Q: The target is the nucleoid-associated protein Thi970DRAFT_02322 from Thiorhodovibrio.

Target sequence: MIEDLDKILTIAGRMQTEMPALKEKLAATDFTAEAGGGAVSATVNGKLGIVDLKIAEQIRNDPTTDYDLLETLIKAAISAAQAQAADAAAKAMKELTGGMDIAEG

Starting minibinder: MSKEEKEKREKEREEKIEKAKKKIRKNLKKIEELKKIRKNLPPDSPGASPDLVKRIYEAMDNIYEAFKEILNA

The two are predicted to dock like this:
Amino acid sequence: MIEDLDKILTIAGRMQTEMPALKEKLAATDFTAEAGGGAVSATVNGKLGIVDLKIAEQIRNDPTTDYDLLETLIKAAISAAQAQAADAAAKAMKELTGGMDIAEG
Amino acid sequence: MSKEEKEKREKEREEKIEKAKKKIRKNLKKIEELKKIRKNLPPDSPGASPDLVKRIYEAMDNIYEAFKEILNA
Repeated sequence: MIEDLDKILTIAGRMQTEMPALKEKLAATDFTAEAGGGAVSATVNGKLGIVDLKIAEQIRNDPTTDYDLLETLIKAAISAAQAQAADAAAKAMKELTGGMDIAEG
Repeated sequence: MSKEEKEKREKEREEKIEKAKKKIRKNLKKIEELKKIRKNLPPDSPGASPDLVKRIYEAMDNIYEAFKEILNA
């Protein structure tokens, strides 16, 4: 009981000290992912804004481009970049909480 | 402050801390569940991915607020 409270208070102190800076760092971080072997590259930030989207010159200059496939690759690249942002946020939270076991038992 | 008032304040503090701990556990578990759902989504399901990321950030904020509640209890 007392040790459990001491652990919680220690982690809470770290949260108060480190969490604001962590949120700012995540918001300023860009996450980039590719789809189609590099045909599409998407960059998002930690606030889920799309920062950049690039289509390879070979695709842009090819008059036979399958635009349905291109749309799918664009969605996949954006989704993958957003997944990286989610993984970074979740990992940072786990590290900041010290892997805290707050289970009832 | 009377003995009765001191005991009431301590009980209220303990209740605040326990409520905040439950909130932290709920949101940590939600982050794990959302990570699992995201891993199982097809790569071309972009509509679900932004919503899942927003929900993870919301759970993080809920955890942060709950820890602040513990410090202020």

All structures and binding outcomes here are computed predictions, not measurements.

If you try p.Tyr57Thr in the binder, what do you anticipate for binding?

A: A predicted decline. Binder Tyr57, in helix 2, hydrogen-bonds to the backbone of target Gly46 and rests against Gly46, Leu48 and Ala89. The threonine variant cannot be placed reliably, but so short a side chain probably fails to reach that loop. Tyrosine stays.

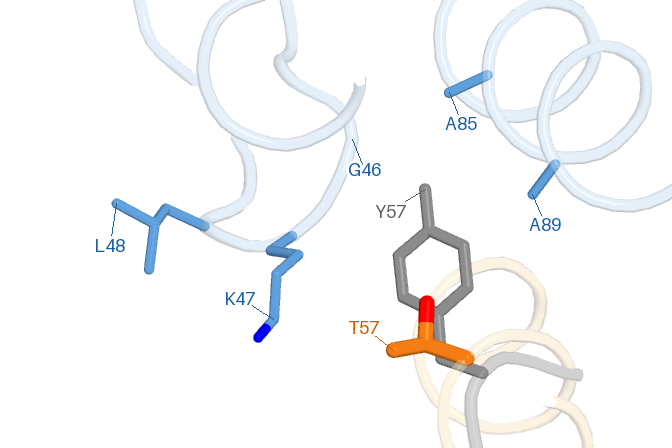
The p.Tyr57Thr swap, with the old side chain in gray, the new one in orange, and target residues including Gly46, Leu48 and Ala89 in blue. Dashes in these pictures mark polar contacts in a single prediction; the discussion ignores those that don't recur across predictions.

Q: How does p.Phe67Met look for binding?

A: Poor; modelled binding deteriorates. Binder Phe67, in helix 2, sits among the target's Ile11, Ala12, Met15 and Met100. Where methionine would lie is uncertain. It is also hydrophobic, but a flexible chain may fill this patch less well than a broad, rigid ring.

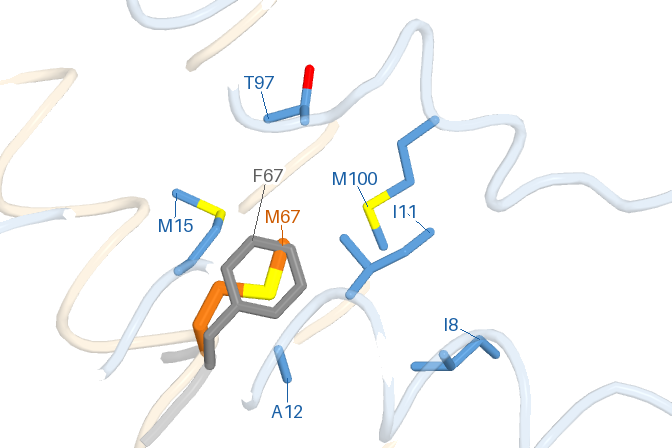
The p.Phe67Met swap beside target Ile11, Ala12, Met15 and Met100.

Q: What consequence does p.Lys35Gln have for binding?

A: Predicted binding becomes stronger, and this variant is now the current lead. Binder Lys35, in helix 1, lies against target Ala90, whereas glutamine hydrogen-bonds to target Asp87. Lysine might seem the natural partner for an aspartate, but it shows no such pairing, so the shorter amide may simply fit better.

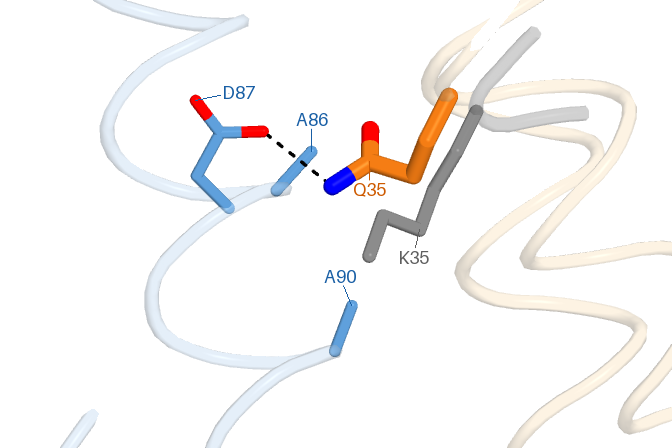
The p.Lys35Gln swap with target Ala86, Asp87 and Ala90.

Q: Explain briefly how p.Ile70Phe changes binding.

A: It erodes predicted binding. Binder Ile70, near the end of helix 2, touches target Ile8. The variant yields no trustworthy arrangement, so crowding by the larger ring is only a possible explanation.

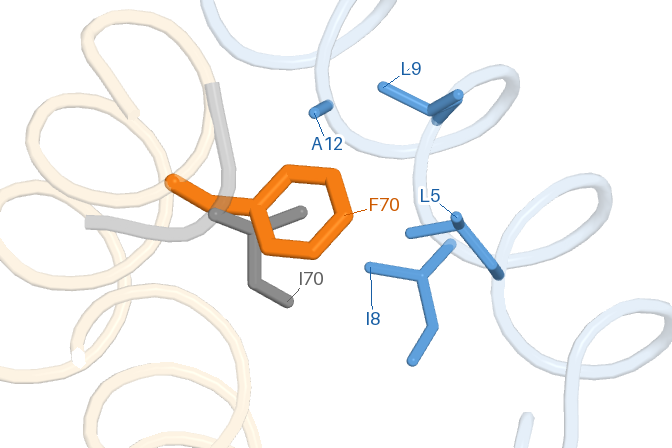
The p.Ile70Phe swap near target Leu5, Ile8, Leu9 and Ala12.

Q: Does the p.Glu18Tyr variant bind less or more avidly than the current lead?

A: About equally, by prediction, so it is not kept. Binder Glu18, in helix 1, lies near the similarly charged target Glu104. Tyrosine removes that pairing but finds no stable partner, and binder Pro46 loses touch with target Lys75. Any relief of repulsion seems small or offset.

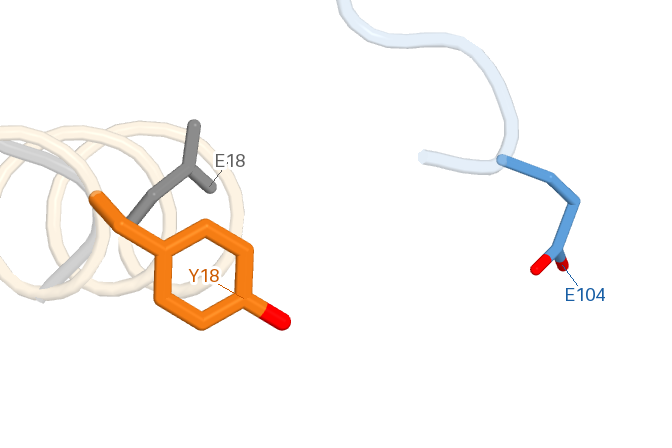
The p.Glu18Tyr swap with target Glu104.

Q: Does p.Arg25His weaken or strengthen the association?

A: It is predicted to do neither, and arginine stays. Binder Arg25, in helix 1, lies along target Ile102, Glu104 and Gly105, hydrogen-bonding to the backbone of Ile102 and Glu104. Histidine leans on target Met100 instead, and binder Tyr57 parts from target Ala86. Those hydrogen bonds apparently add little.

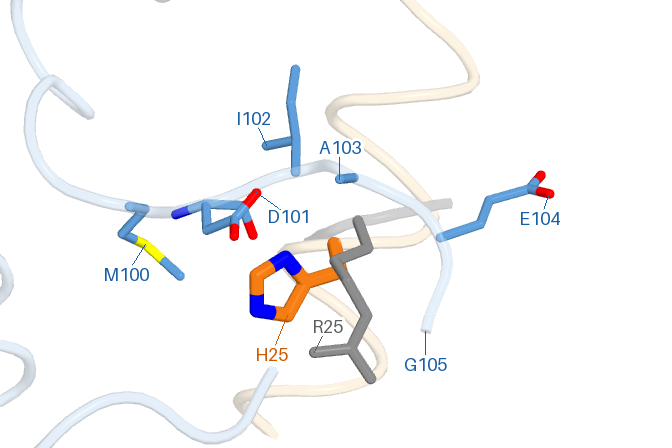
The p.Arg25His swap alongside target Met100 through Gly105.

Q: What would you expect from p.Ile24Tyr?

A: A decline in computed binding. Binder Ile24, in helix 1, makes a nonpolar contact with target Met100. The tyrosine's placement is unresolved; its bulk or its polar hydroxyl may be hard to accommodate.

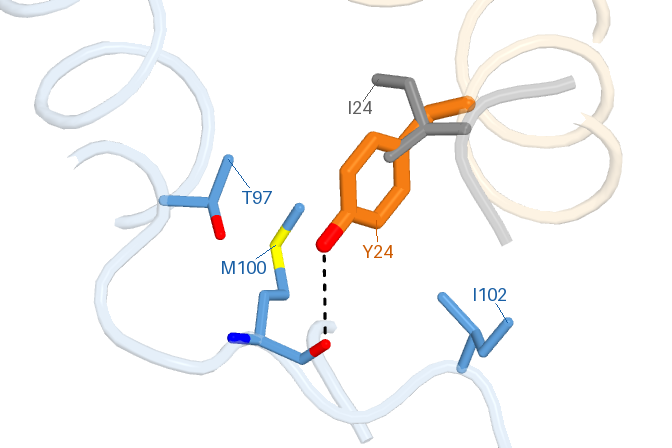
The p.Ile24Tyr swap near target Thr97, Met100 and Ile102.

Q: How does p.Met60Glu look?

A: Unremarkable, with predicted binding about the same, so methionine remains. At this helix 2 position, both side chains lie against target Ala89 and Met93. Elsewhere, binder Arg25 gains target Ala103, while binder Pro46 and Phe67 lose target Lys75 and Thr97, respectively. A charge among nonpolar neighbours is often costly, but perhaps glutamate's methylene groups do the packing while its tip reaches water.

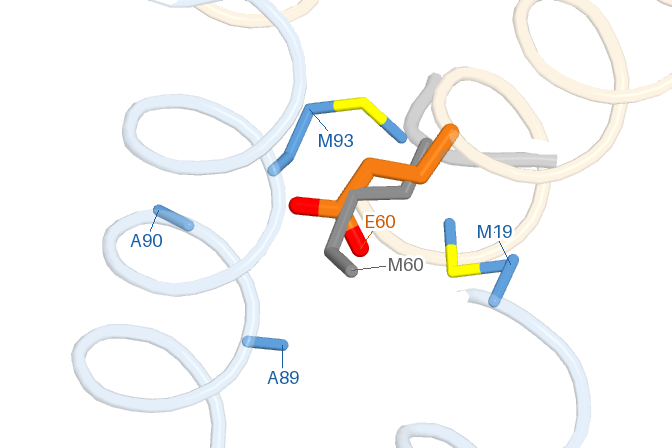
The p.Met60Glu swap with target Met19, Ala89 and Met93.

Q: What does p.Ile17Val do to binding?

A: Essentially nothing in the prediction, and the current lead stands. Binder Ile17, in helix 1, reaches target Leu5, while the shorter valine has no lasting contact. Binder Tyr57 also loses a hydrogen bond to the backbone of target Ala85. Neither interaction appears decisive.

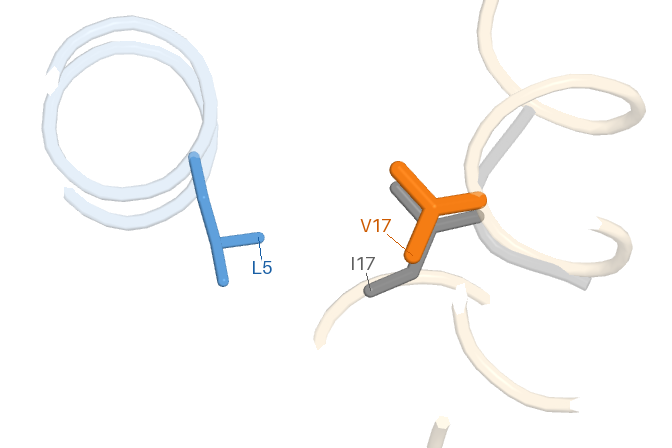
The p.Ile17Val swap beside target Leu5.

Q: How does p.Lys68Leu change binding?

A: It boosts predicted binding and joins Gln35 in the current lead. Binder Lys68, in helix 2, has no consistent partner, whereas leucine settles against target Gln16, though binder Phe67 loses target Met100. The likely benefit is added packing from an idle position, since even a polar glutamine offers carbon surface to cover.

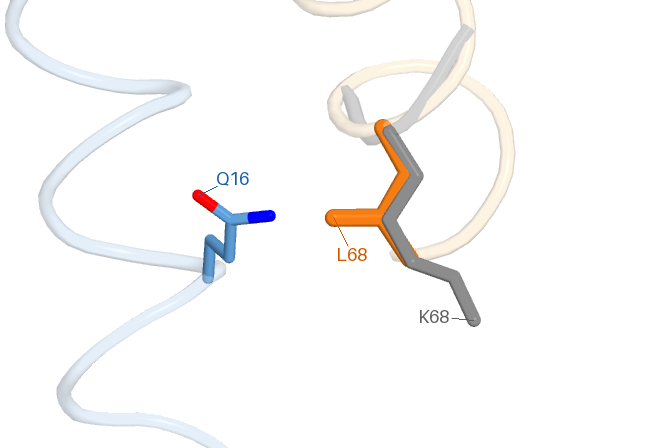
The p.Lys68Leu swap beside target Gln16.

Q: Is the p.Glu18Lys variant a less or more avid binder than the current lead?

A: About as avid, as modelled, so glutamate stays. Binder Glu18 now only grazes target Met1, and lysine holds on to nothing. With tyrosine and a charge reversal both neutral, this position looks peripheral.

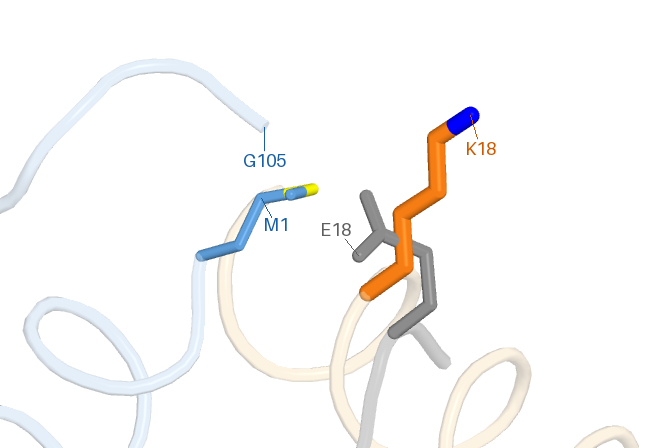
The p.Glu18Lys swap with target Met1 and Gly105.

Q: Does p.Arg25Trp loosen or tighten the association?

A: Neither is predicted, and it is not adopted. In the current lead, binder Arg25 just brushes target Glu104. Tryptophan rests on target Ile102, while binder Val53 loses target Gln82. A large ring against this terminal loop seems to bring no net benefit.

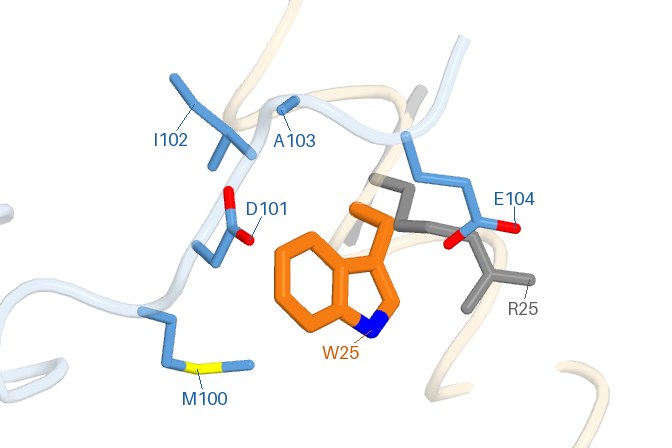
The p.Arg25Trp swap alongside target Met100 through Glu104.

Q: What outcome do you anticipate for p.Tyr64Ala?

A: A large decline in predicted binding. Binder Tyr64, in helix 2, covers target Met15 and Met19, and alanine keeps only Met19. Binder Tyr57 also loses target Ala86. Binder Ile24 and Arg25 gain contacts with target Ile102, including a backbone hydrogen bond from the arginine, but these do not compensate. Aromatic rings pack well against methionine, and removing this one probably leaves a hydrophobic gap.

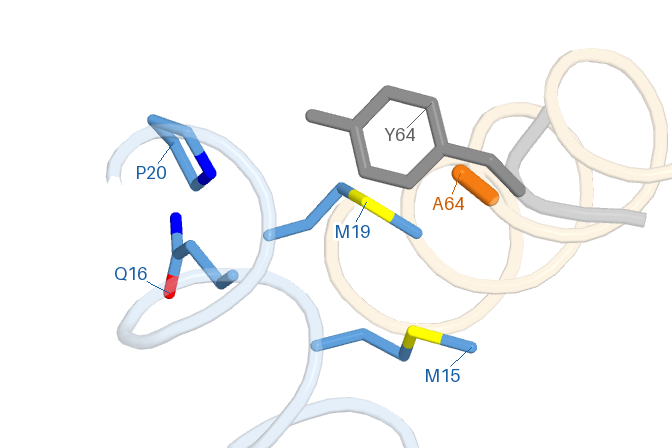
The p.Tyr64Ala swap with target Met15, Gln16, Met19 and Pro20.

Q: And how does p.Pro50Ala look?

A: Very promising: predicted binding improves greatly, and the swap enters the current lead. Binder Pro50, early in helix 2, skims target Gln82, and alanine only skims Leu48 and Gln82, so local contacts hardly explain it. Elsewhere, binder Gln35 gains packing with target Ala86 and Ala90, and binder Arg38 with Ala86. Binder Val53 loses target Gln82, and binder Tyr57 loses target Leu48 and Ala86. Removing proline's backbone constraint may let the helices seat differently.

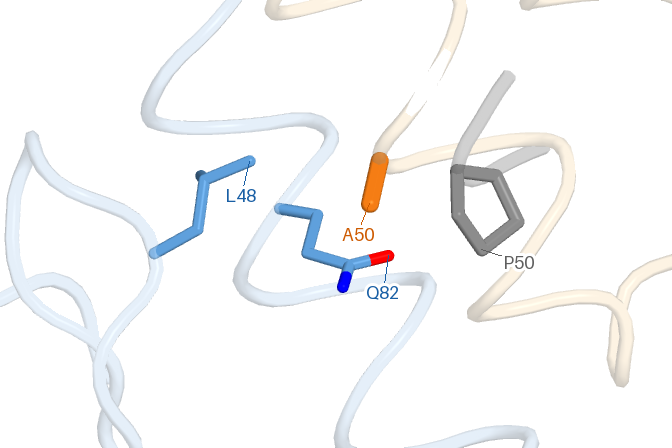
The p.Pro50Ala swap near target Leu48 and Gln82.

Q: What is the consequence of p.Val53Ser?

A: Computed binding becomes weaker. Binder Val53, in helix 2, nestles against target Leu48 and Ala86, while serine touches Gln82 instead. Binder Ile56 and Tyr57 gain contacts, but binder Gln35 and Arg38 lose the packing they had just acquired. A small polar group probably suits this nonpolar spot poorly, and valine is retained.

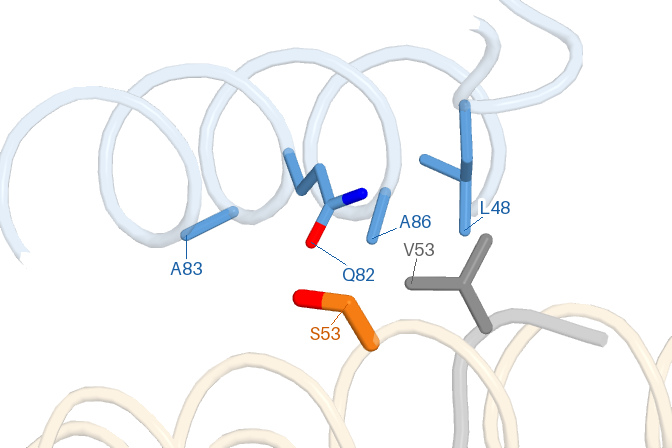
The p.Val53Ser swap with target Leu48, Gln82 and Ala86.

Q: Briefly, how does p.Lys21Phe alter binding?

A: It leaves predicted binding about as it is, so lysine stays. Binder Lys21, in helix 1, contacts target Ile8, and phenylalanine adds target Ile2 and Ile102. The contacts do not explain why this extra hydrophobic packing earns nothing.

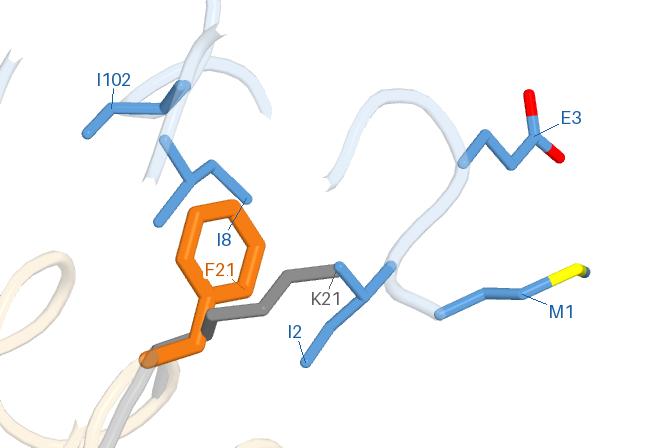
The p.Lys21Phe swap near target Ile2, Ile8 and Ile102.

Q: Would p.Arg25Lys bind less or more avidly than the current lead?

A: It is expected to bind about equally and is not carried forward. Binder Arg25 here lies against target Ile102 and Ala103, while lysine scarcely reaches Ala103. As with histidine and tryptophan, the contacts shift to little effect, perhaps because the target's tail is flexible.

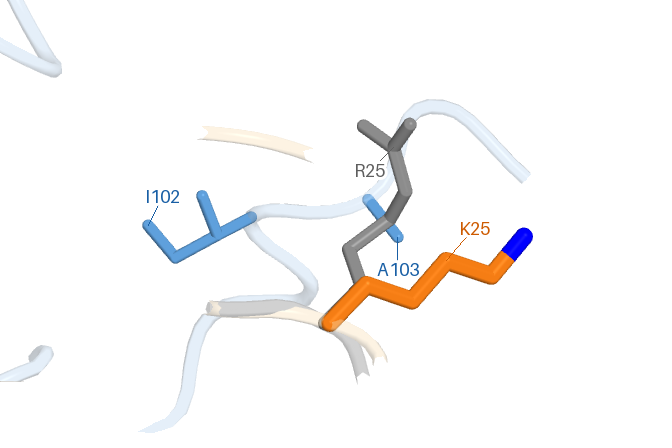
The p.Arg25Lys swap beside target Ile102 and Ala103.

Q: Does p.Ile56Val weaken or strengthen the association?

A: It weakens the modelled association, so isoleucine stays. Binder Ile56, in helix 2, lightly touches target Ala86, whereas valine sits against Ala89. Binder Ile31 gains target Met93, and binder Ser49 gains packing and a backbone hydrogen bond with target Ser79. However, binder Gln35 and Arg38 lose target Ala86, and the backbone of binder Pro43 loses its hydrogen bond to Ser79. Isoleucine may matter mainly by positioning its neighbours.

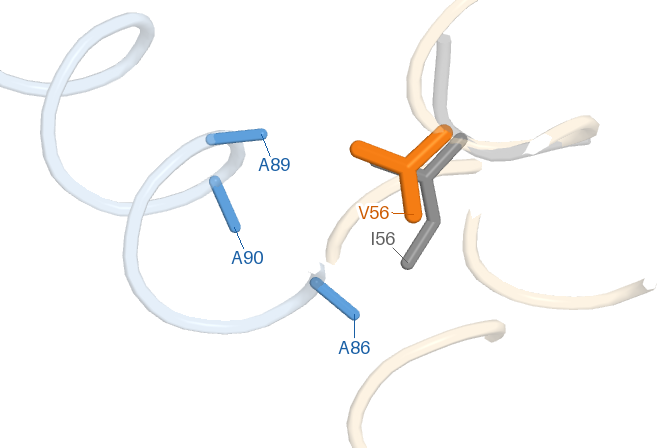
The p.Ile56Val swap with target Ala86, Ala89 and Ala90.

Q: Which design comes out best overall?

A: The p.Lys35Gln/p.Pro50Ala/p.Lys68Leu variant. It is predicted to bind far better than the starting design, and its interface is modelled with confidence.

Final sequence: MSKEEKEKREKEREEKIEKAKKKIRKNLKKIEELQKIRKNLPPDSPGASADLVKRIYEAMDNIYEAFLEILNA

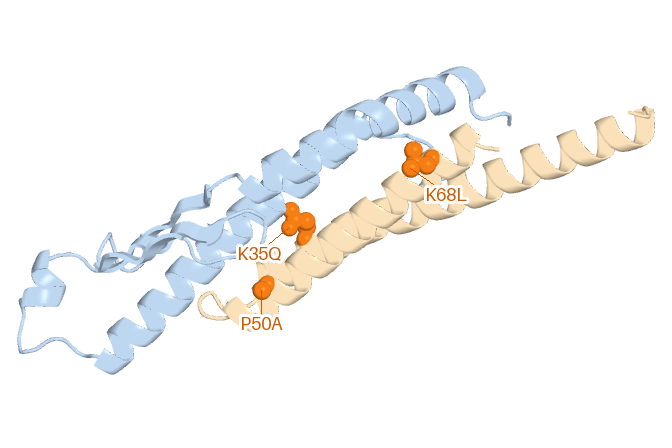
The whole final complex, with the target in pale blue, the binder in pale orange, and the side chains from p.Lys35Gln/p.Pro50Ala/p.Lys68Leu as orange spheres.

Q: What does this target want from a binder?

A: The predictions favor a largely hydrophobic face on binder helix 2, built around aromatic rings: Tyr57 at the target's Gly46 backbone, Tyr64 over target Met15 and Met19, and Phe67 against target Ile11, Ala12 and Met15. Around these they favor aliphatic binder side chains, with Val53 on target Leu48 and Ala86, Leu68 on target Gln16, Ile70 on target Ile8, and Ile56 in support. Alanine is much preferred to proline at binder position 50.

On helix 1, they favor a glutamine at position 35 that hydrogen-bonds to target Asp87. The final model also has salt bridges from binder Arg38 to target Asp87 and from binder Asp61 to target Lys23, though no swap tests them.

The predictions argue against replacing those rings with smaller or more flexible side chains, making binder Val53 polar, shortening Ile56, or putting bulky rings in place of Ile24 and Ile70. The swaps tried at binder positions 17, 18, 21, 25 and 60 make little predicted difference, even when contacts come or go.